How does a small helical protein grip a surface that mixes oily side chains with charged ones? This site on a bacterial rhodanese domain-containing protein offers aromatic and aliphatic groups that can be shielded from water, but beside them lie glutamates and arginines, which are costly to bury without a partner.

Target sequence: MNRSYKGDVTPAECWSALDSDEPAFLVDVRTTAEWNFVGFPLTPAGRAQPLFAEWQTYPSMSVDGSFAARVAEAITAAGGSPASPVYFLCRSGARSMSSAAALTDLGFENCFNILDGFEGPPDEEGHRGQIAGWKATGLPWRQK

Starting binder, 74 residues long: NSEEDRKLFLELAAKIFFKEDSFGGDPKDEEKVRKKARELIDKAREILRENGINYEPDDETKELFFNALKQLLQ

Predicted starting complex, target first:
């Protein structure tokens, strides 16, 4: 009830929302190293491309003070508005909650956190992407 | 030794960490995180030396990486 953003969704719920006639946006808020060395999500064919905007910048891990403005600008340039649904993705869910709150503070009405993020927790063998998250759900992604 | 070398070192250490992706350590267990940080620092230094760059991170850079690693583990 006292959330600072609209709500949480599973990766599957996010995919369904992205694969609709109304424009919705996926924002990956992980570090550049994660995009390059772990991989990145794809969106449904014919829909808006994923947006990439670091919430924290390696190595200081400082929060980017311009984050919300940069994301809002990218959404607007891609044909969105403050009413557009925006889904935030990080590694396992923490950074994306903060990111969704930051864009909500800027006046976006429909910001969502994606539960478990891209990779989720490691399994018993130390492998991520097996238990929960975008990869474990079987949604499309690529590696460079 | 330059700021460019320091940036390259830090990028390489992160690359090695994400490529290994098997360290599921508790970020609150600082002894284990420091041990992992030392391993990654040594690996990054070795790769730089193999490519003709003799870079020795100072204590501030090592501590910066350690604190970053704790956050990357979350």
């Amino acid at each position: 009830m006292n959330r600072s953003y609209k709500g949480d969704v599973t990766p599957a719920e996010c995919w369904s929302a992205l694969d609709s006639d109304e424009p919705a946006f996926l924002v990956d808020v992980r570090t550049t190293a994660e995009w390059n060395f772990v991989g990145f999500p794809l969106t449904p064919a014919g829909r808006a491309q994923p947006l990439f905007a670091e919430w924290q910048t390696y190595p200081s891990m400082s929060v980017d003070g311009s984050f919300a403005a940069r994301v809002a600008e990218a959404i607007t340039a891609a044909g969105g508005s403050p009413a557009s649904p925006v889904y935030f993705l990080c590694r396992s869910g923490a950074r994306s909650m903060s990111s969704a709150a930051a864009l909500t503070d800027l006046g976006f009405e429909n910001c969502f956190n994606i539960l478990d993020g891209f990779e989720g927790p490691p399994d018993e063998e130390g492998h991520r992407g097996q238990i929960a998250g975008w990869k474990a759900t079987g949604l499309p992604w690529r590696q460079k | 030794n330059s700021e460019e070398d320091r940036k390259l070192f830090l990028e390489l250490a992160a690359k090695i960490f994400f490529k290994e992706d098997s360290f599921g350590g508790d970020p609150k267990d600082e002894e284990k995180v420091r041990k992992k940080a030392r391993e990654l620092i040594d690996k990054a230094r070795e790769i730089l030396r193999e490519n003709g760059i003799n870079y020795e991170p100072d204590d501030e850079t090592k501590e910066l990486f350690f604190n970053a690693l704790k956050q990357l583990l979350q």

All structures and binding outcomes here come from computation, not measurement. At the start, binder helix 1 sets L10 and A14 against target Y58, K15 against target F37, and F18 against target A33, E34 and V38. Helix 3 covers target Y58, P59 and M61 with L64, F65, A68, Q71 and L72. Each round mutates the parent sequence, meaning the best design so far, and is judged against it. Residues belong to the binder unless marked as the target's.

Does F17E make the binder–target association less stable? No, predicted stability is about the same. F17, on helix 1, only grazes target R91, whereas glutamate forms a salt bridge with it. The cost of taking water away from both charges may cancel that gain. The parent sequence stays.

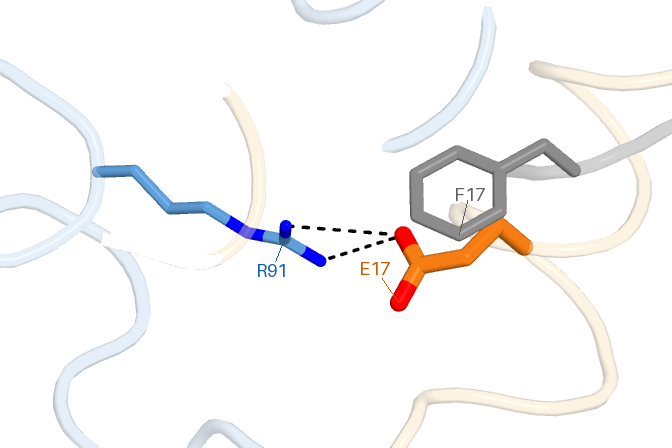
F17E beside target R91, with the old side chain gray, the new one orange and the target's residues blue. Throughout, dashed lines are the polar contacts of just the one model drawn; some don't hold up in repeat predictions, and the text doesn't count them.

Is L10A+Q71H deleterious to binding of the target? Yes, it is predicted to be deleterious. On helix 1, alanine keeps L10's packing and backbone hydrogen bond with target Y58 but no longer reaches target P59. On helix 3, histidine stays against target M61 but loses Q71's hydrogen bond to target Q56. Either loss could be responsible.

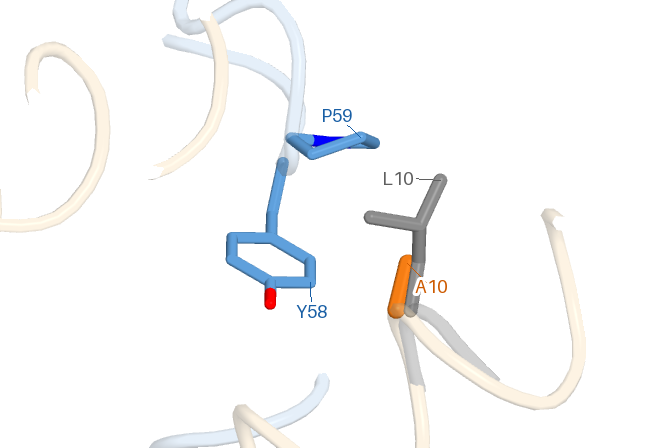
L10A beside target Y58 and P59.

Which direction does affinity for the target move with A68L? Sharply downward, by prediction. A68 on helix 3 nestles against target Y58, P59 and M61, and with leucine there the binder cannot be placed reliably. The space probably fits a methyl group and little more.

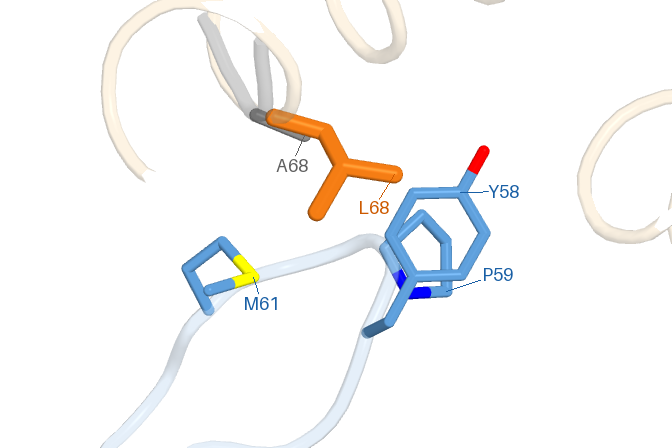
A68L laid onto the earlier design's pose, with target Y58, P59 and M61.

Is A14M+S22Q+A68Y worth synthesizing for tighter binding? No, it is expected to bind far worse, and its bound position is uncertain. Both alanines sit against target Y58 in the parent sequence, while loop residue S22 just brushes target G126. Crowding around that target tyrosine is a plausible cause, though no one mutation is isolated.

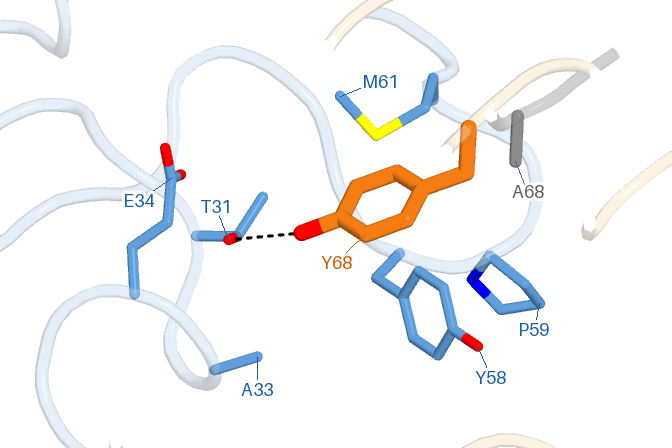
A68Y among target residues including Y58, P59 and M61.

Does L72N make the association less stable? Yes, the modelled association is much less stable, with no dependable bound arrangement. L72 on helix 3 lies against target Y58 and M61 and makes a backbone hydrogen bond to target R91. Asparagine is similar in size but polar, so this patch seems to need a hydrophobic partner.

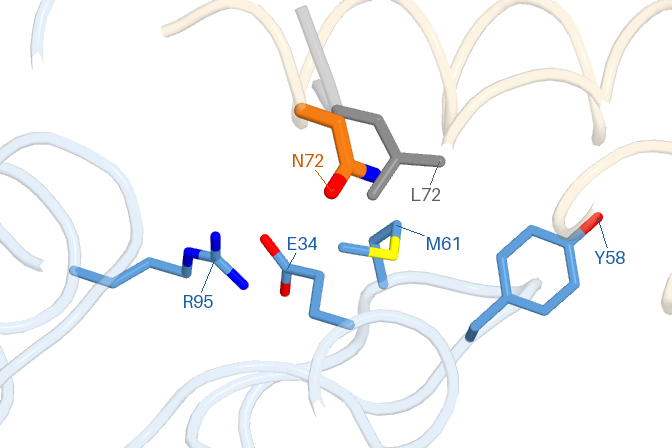
L72N with target E34, Y58, M61 and R95.

Is L10Y+F18I+D21Y deleterious to binding? Yes, severely so in the prediction, which yields no trustworthy complex. In the parent sequence, L10 meets target Y58 and P59, F18 covers target A33, E34 and V38, and loop residue D21 skims target G126 and R128. Reshaping two packed side chains may spoil the fit of helix 1, but the effects cannot be separated.

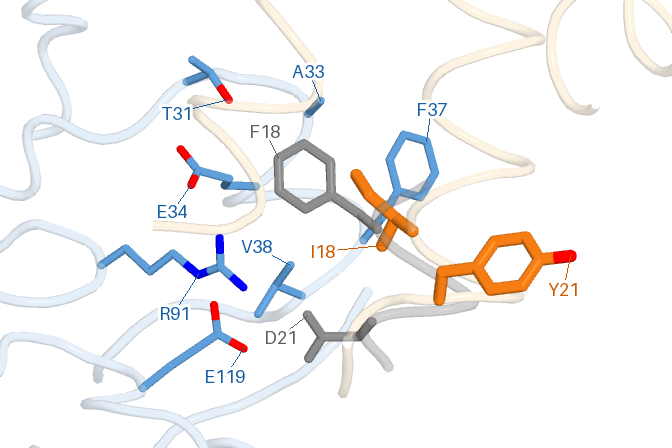
F18I+D21Y with target residues including A33, E34, V38 and R91.

Which way does affinity move with F18V+S22G? Computed affinity falls steeply, and the binding geometry is unresolved. Valine probably cannot span the target's A33, E34 and V38 as the F18 ring does, which would also fit the isoleucine variant. Glycine at 22, where serine scarcely meets target G126, could loosen the loop as well.

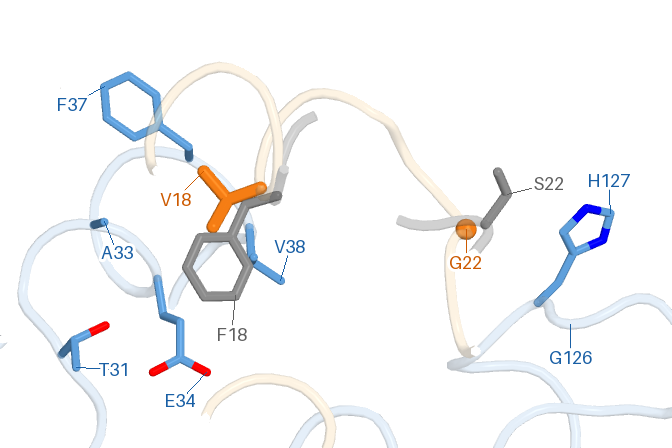
F18V+S22G with target residues including A33, E34, V38 and G126.

Is L72F worth synthesizing for tighter binding? Yes, likely worth it, as predicted binding improves. Phenylalanine keeps leucine's contacts with target Y58, M61 and R91 and also reaches target T31 and E34. The broader hydrophobic ring appears to fill spare room, outweighing A68's lost contact with target P59. L72F joins the parent sequence.

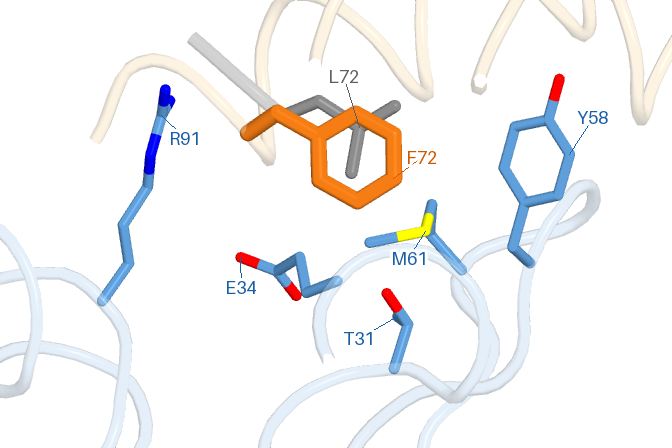
L72F with target T31, E34, Y58, M61 and R91.

Does S2L+E11L make the association less stable? No, it is predicted to become more stable. Both positions lie on helix 1, where residue 2 has no lasting target contact before or after. Residue 11 still rests on target F37, and leucine plausibly suits that ring better than a carboxylate does. D21 also gains a salt bridge to target R91, though near the like charge of target E119. Neither mutation is tested alone, and both are carried forward.

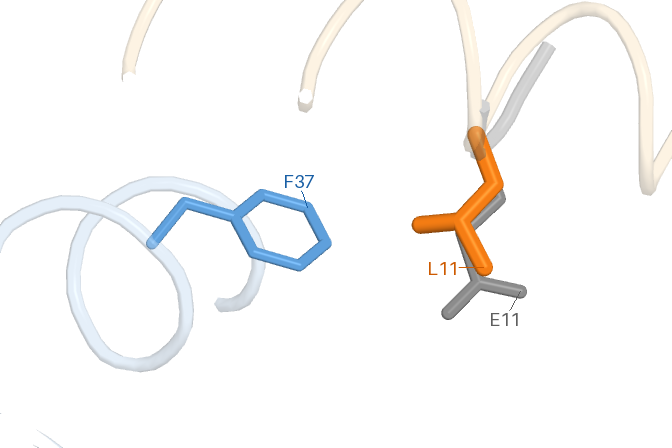
E11L beside target F37.

Is Q71V deleterious to binding? No, it is neutral in the model. In the current parent sequence, Q71 leans on target M61 without its original hydrogen bond to target Q56, and valine supplies similar packing. The mutation is not adopted in this round.

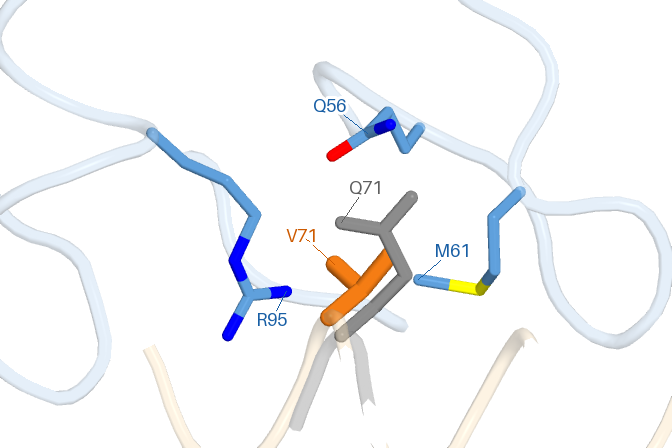
Q71V with target Q56, M61 and R95.

Where does affinity go with K15M+L73Y? Far downward, by prediction. Methionine preserves K15's contact with target F37, but tyrosine on helix 3 loses L73's backbone hydrogen bond to target R128 and only skirts target R91 and R128. L11 also leaves target F37, and F72 leaves target T31 and E34, suggesting a wider shift in how the binder sits.

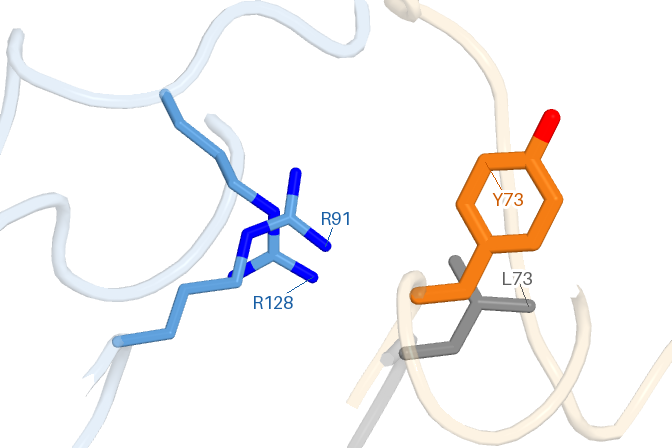
L73Y beside target R91 and R128.

Is K19M+A68W+Q74L worth making for tighter binding? No, it is expected to bind far worse, and no convincing complex emerges. In the parent sequence, K19 on helix 1 touches target F37, and terminal Q74 makes a backbone hydrogen bond to target S92. Given A68L, the likeliest culprit is tryptophan crowding target Y58 and M61, although the other mutations may contribute.

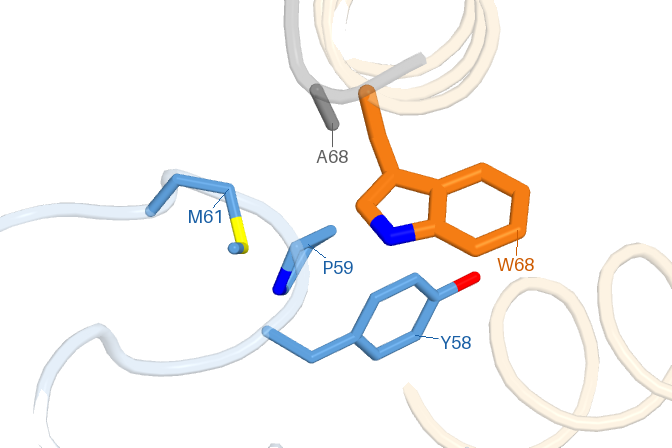
A68W with target Y58, P59 and M61.

Does F17L+L64E+F72L destabilize the association? Yes, computed stability drops greatly. Residue 17 loses its packing against target R91, and D21 loses its salt bridge there. Glutamate at 64 puts a charge against nonpolar target P59. Restoring L72 gives up target T31 and E34, undoing an earlier gain and probably explaining part of the drop.

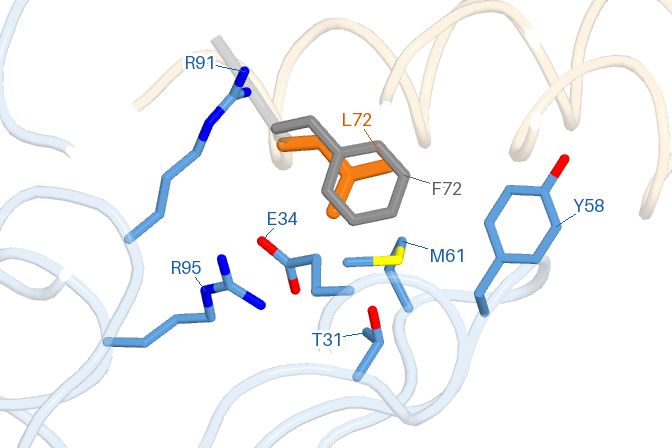
F72L with target residues including T31, E34, Y58 and M61.

Is S22A+F65R+A68L deleterious to binding? Yes, strongly so by prediction, leaving the binder's placement in doubt. S22 has only glancing contacts, but F65 on helix 3 lies against target Y58, and A68 against target Y58 and M61. A68L has a similar result alone, so little can be inferred about its companions.

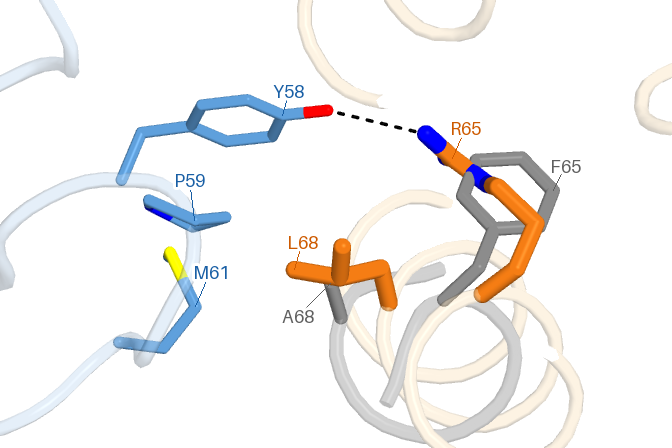
F65R+A68L with target Y58, P59 and M61.

Which direction does affinity move with G24I+E46A+L73A? Downward, in the model. Loop residue 24 loses its faint contact with target P122 and G126, residue 46 on helix 2 remains off the interface, and A73 retains the backbone hydrogen bond to target R128. F23 gains packing against target E125 and G126, but D21's salt bridge to target R91 disappears, which may matter more.

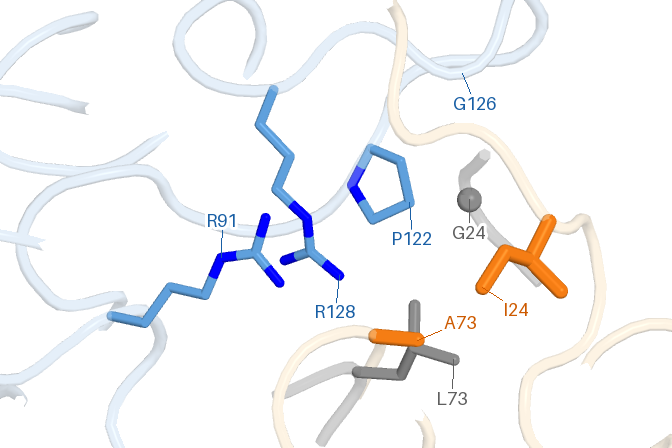
G24I+L73A with target R91, P122, G126 and R128.

Is G24V+E30D+Q71V worth synthesizing for tighter binding? Yes, it is predicted to bind better. V24 rests against target E125, where glycine had no side chain to offer, and L64 adds contact with target S60. Residue 30 on helix 2 makes no steady contact either way, and V71 stays on target M61. Since Q71V alone is neutral, G24V is a plausible but unproven source of the gain. All three enter the parent sequence.

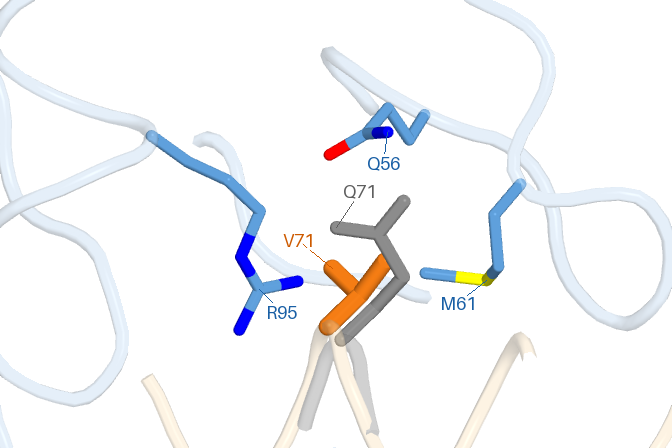
Q71V beside target Q56, M61 and R95.

Does K15F+D21T+S22N make the association less stable? Yes, much less stable, as modelled. Residue 15 still meets target F37 and residue 22 remains peripheral, but T21 trades the salt bridge to target R91 for packing and a backbone-to-backbone hydrogen bond with target H127. V24, L64 and L73 also lose their respective contacts with target E125, P59 and R128. The new hydrogen bond apparently cannot repay these losses.

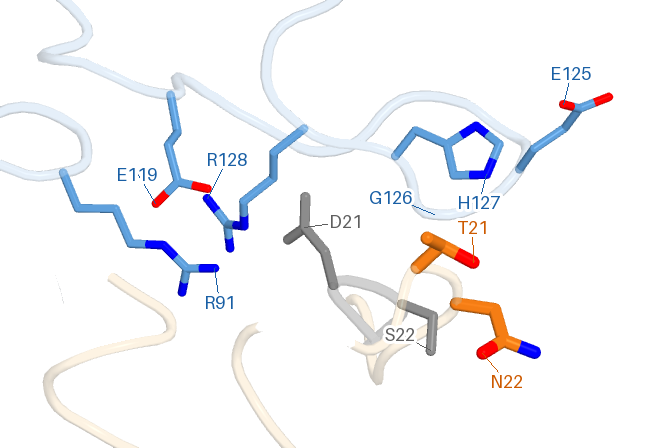
D21T+S22N with target residues including R91, E125, G126 and H127.

Is D21E deleterious to binding? No, it is predicted to be neutral. The longer acid keeps the salt bridge to target R91, although it approaches the like charge of target E119 and L64 slips off target P59. Charge may matter more than length here. The parent sequence keeps D21.

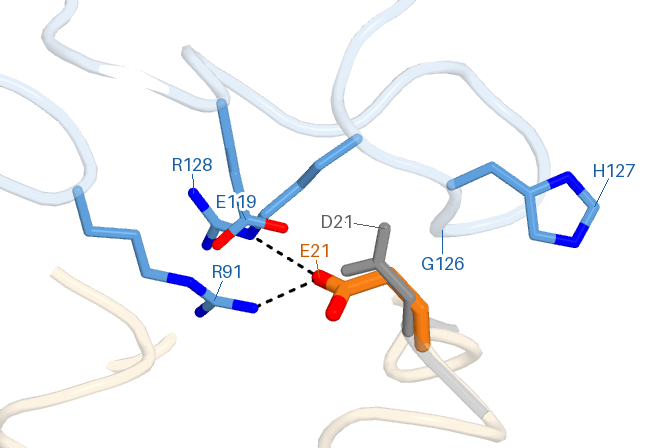
D21E with target residues including R91 and E119.

Which way does affinity move with F17I+F23L? Predicted affinity moves far downward. Isoleucine loses F17's packing against target R91, while loop residue 23 touches the target only lightly in either form. F65 leaves target Y58, V24 shifts from target E125 to P122, and F18 gains target A33. Losing the ring beside the target arginine may matter, but the contacts do not fully explain so large a drop.

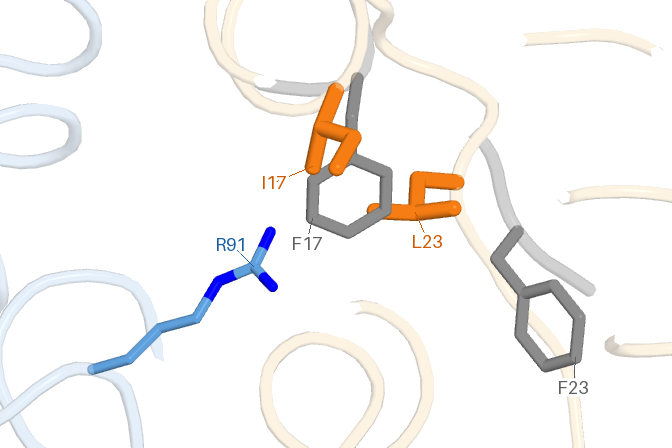
F17I+F23L beside target R91.

The best design overall carries S2L+E11L+G24V+E30D+Q71V+L72F. It is predicted to bind far better than the start, and its interface is modelled with confidence.

Final sequence: NLEEDRKLFLLLAAKIFFKEDSFVGDPKDDEKVRKKARELIDKAREILRENGINYEPDDETKELFFNALKVFLQ

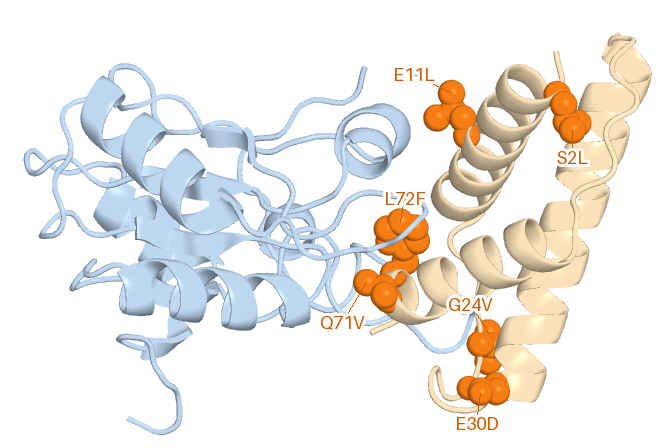
The final complex, with the target pale blue, the binder pale orange and side chains that differ from the start as orange spheres.

For this target, the predictions favor a close hydrophobic fit over target Y58, P59 and M61, supplied by L10, A14, L64, F65, A68 and F72. Position 68 does best as alanine, position 72 prefers phenylalanine to leucine, and position 71 accepts glutamine or valine. Around target F37, they favor the F18 ring, accompanied by L11, K15 and K19. Target R91 appears to welcome an acid at 21 and a side chain at 17 that can reach it. At the rim, V24 meets target E125, while L73 and Q74 make backbone hydrogen bonds to target R128 and S92.

The predictions argue most directly against bulk at 68 and a polar side chain such as asparagine at 72. Less certainly, because the mutations come in groups, they also disfavor aliphatic replacements for F17 or F18, alanine at 10, tyrosine at 73, and loss of the salt bridge to target R91.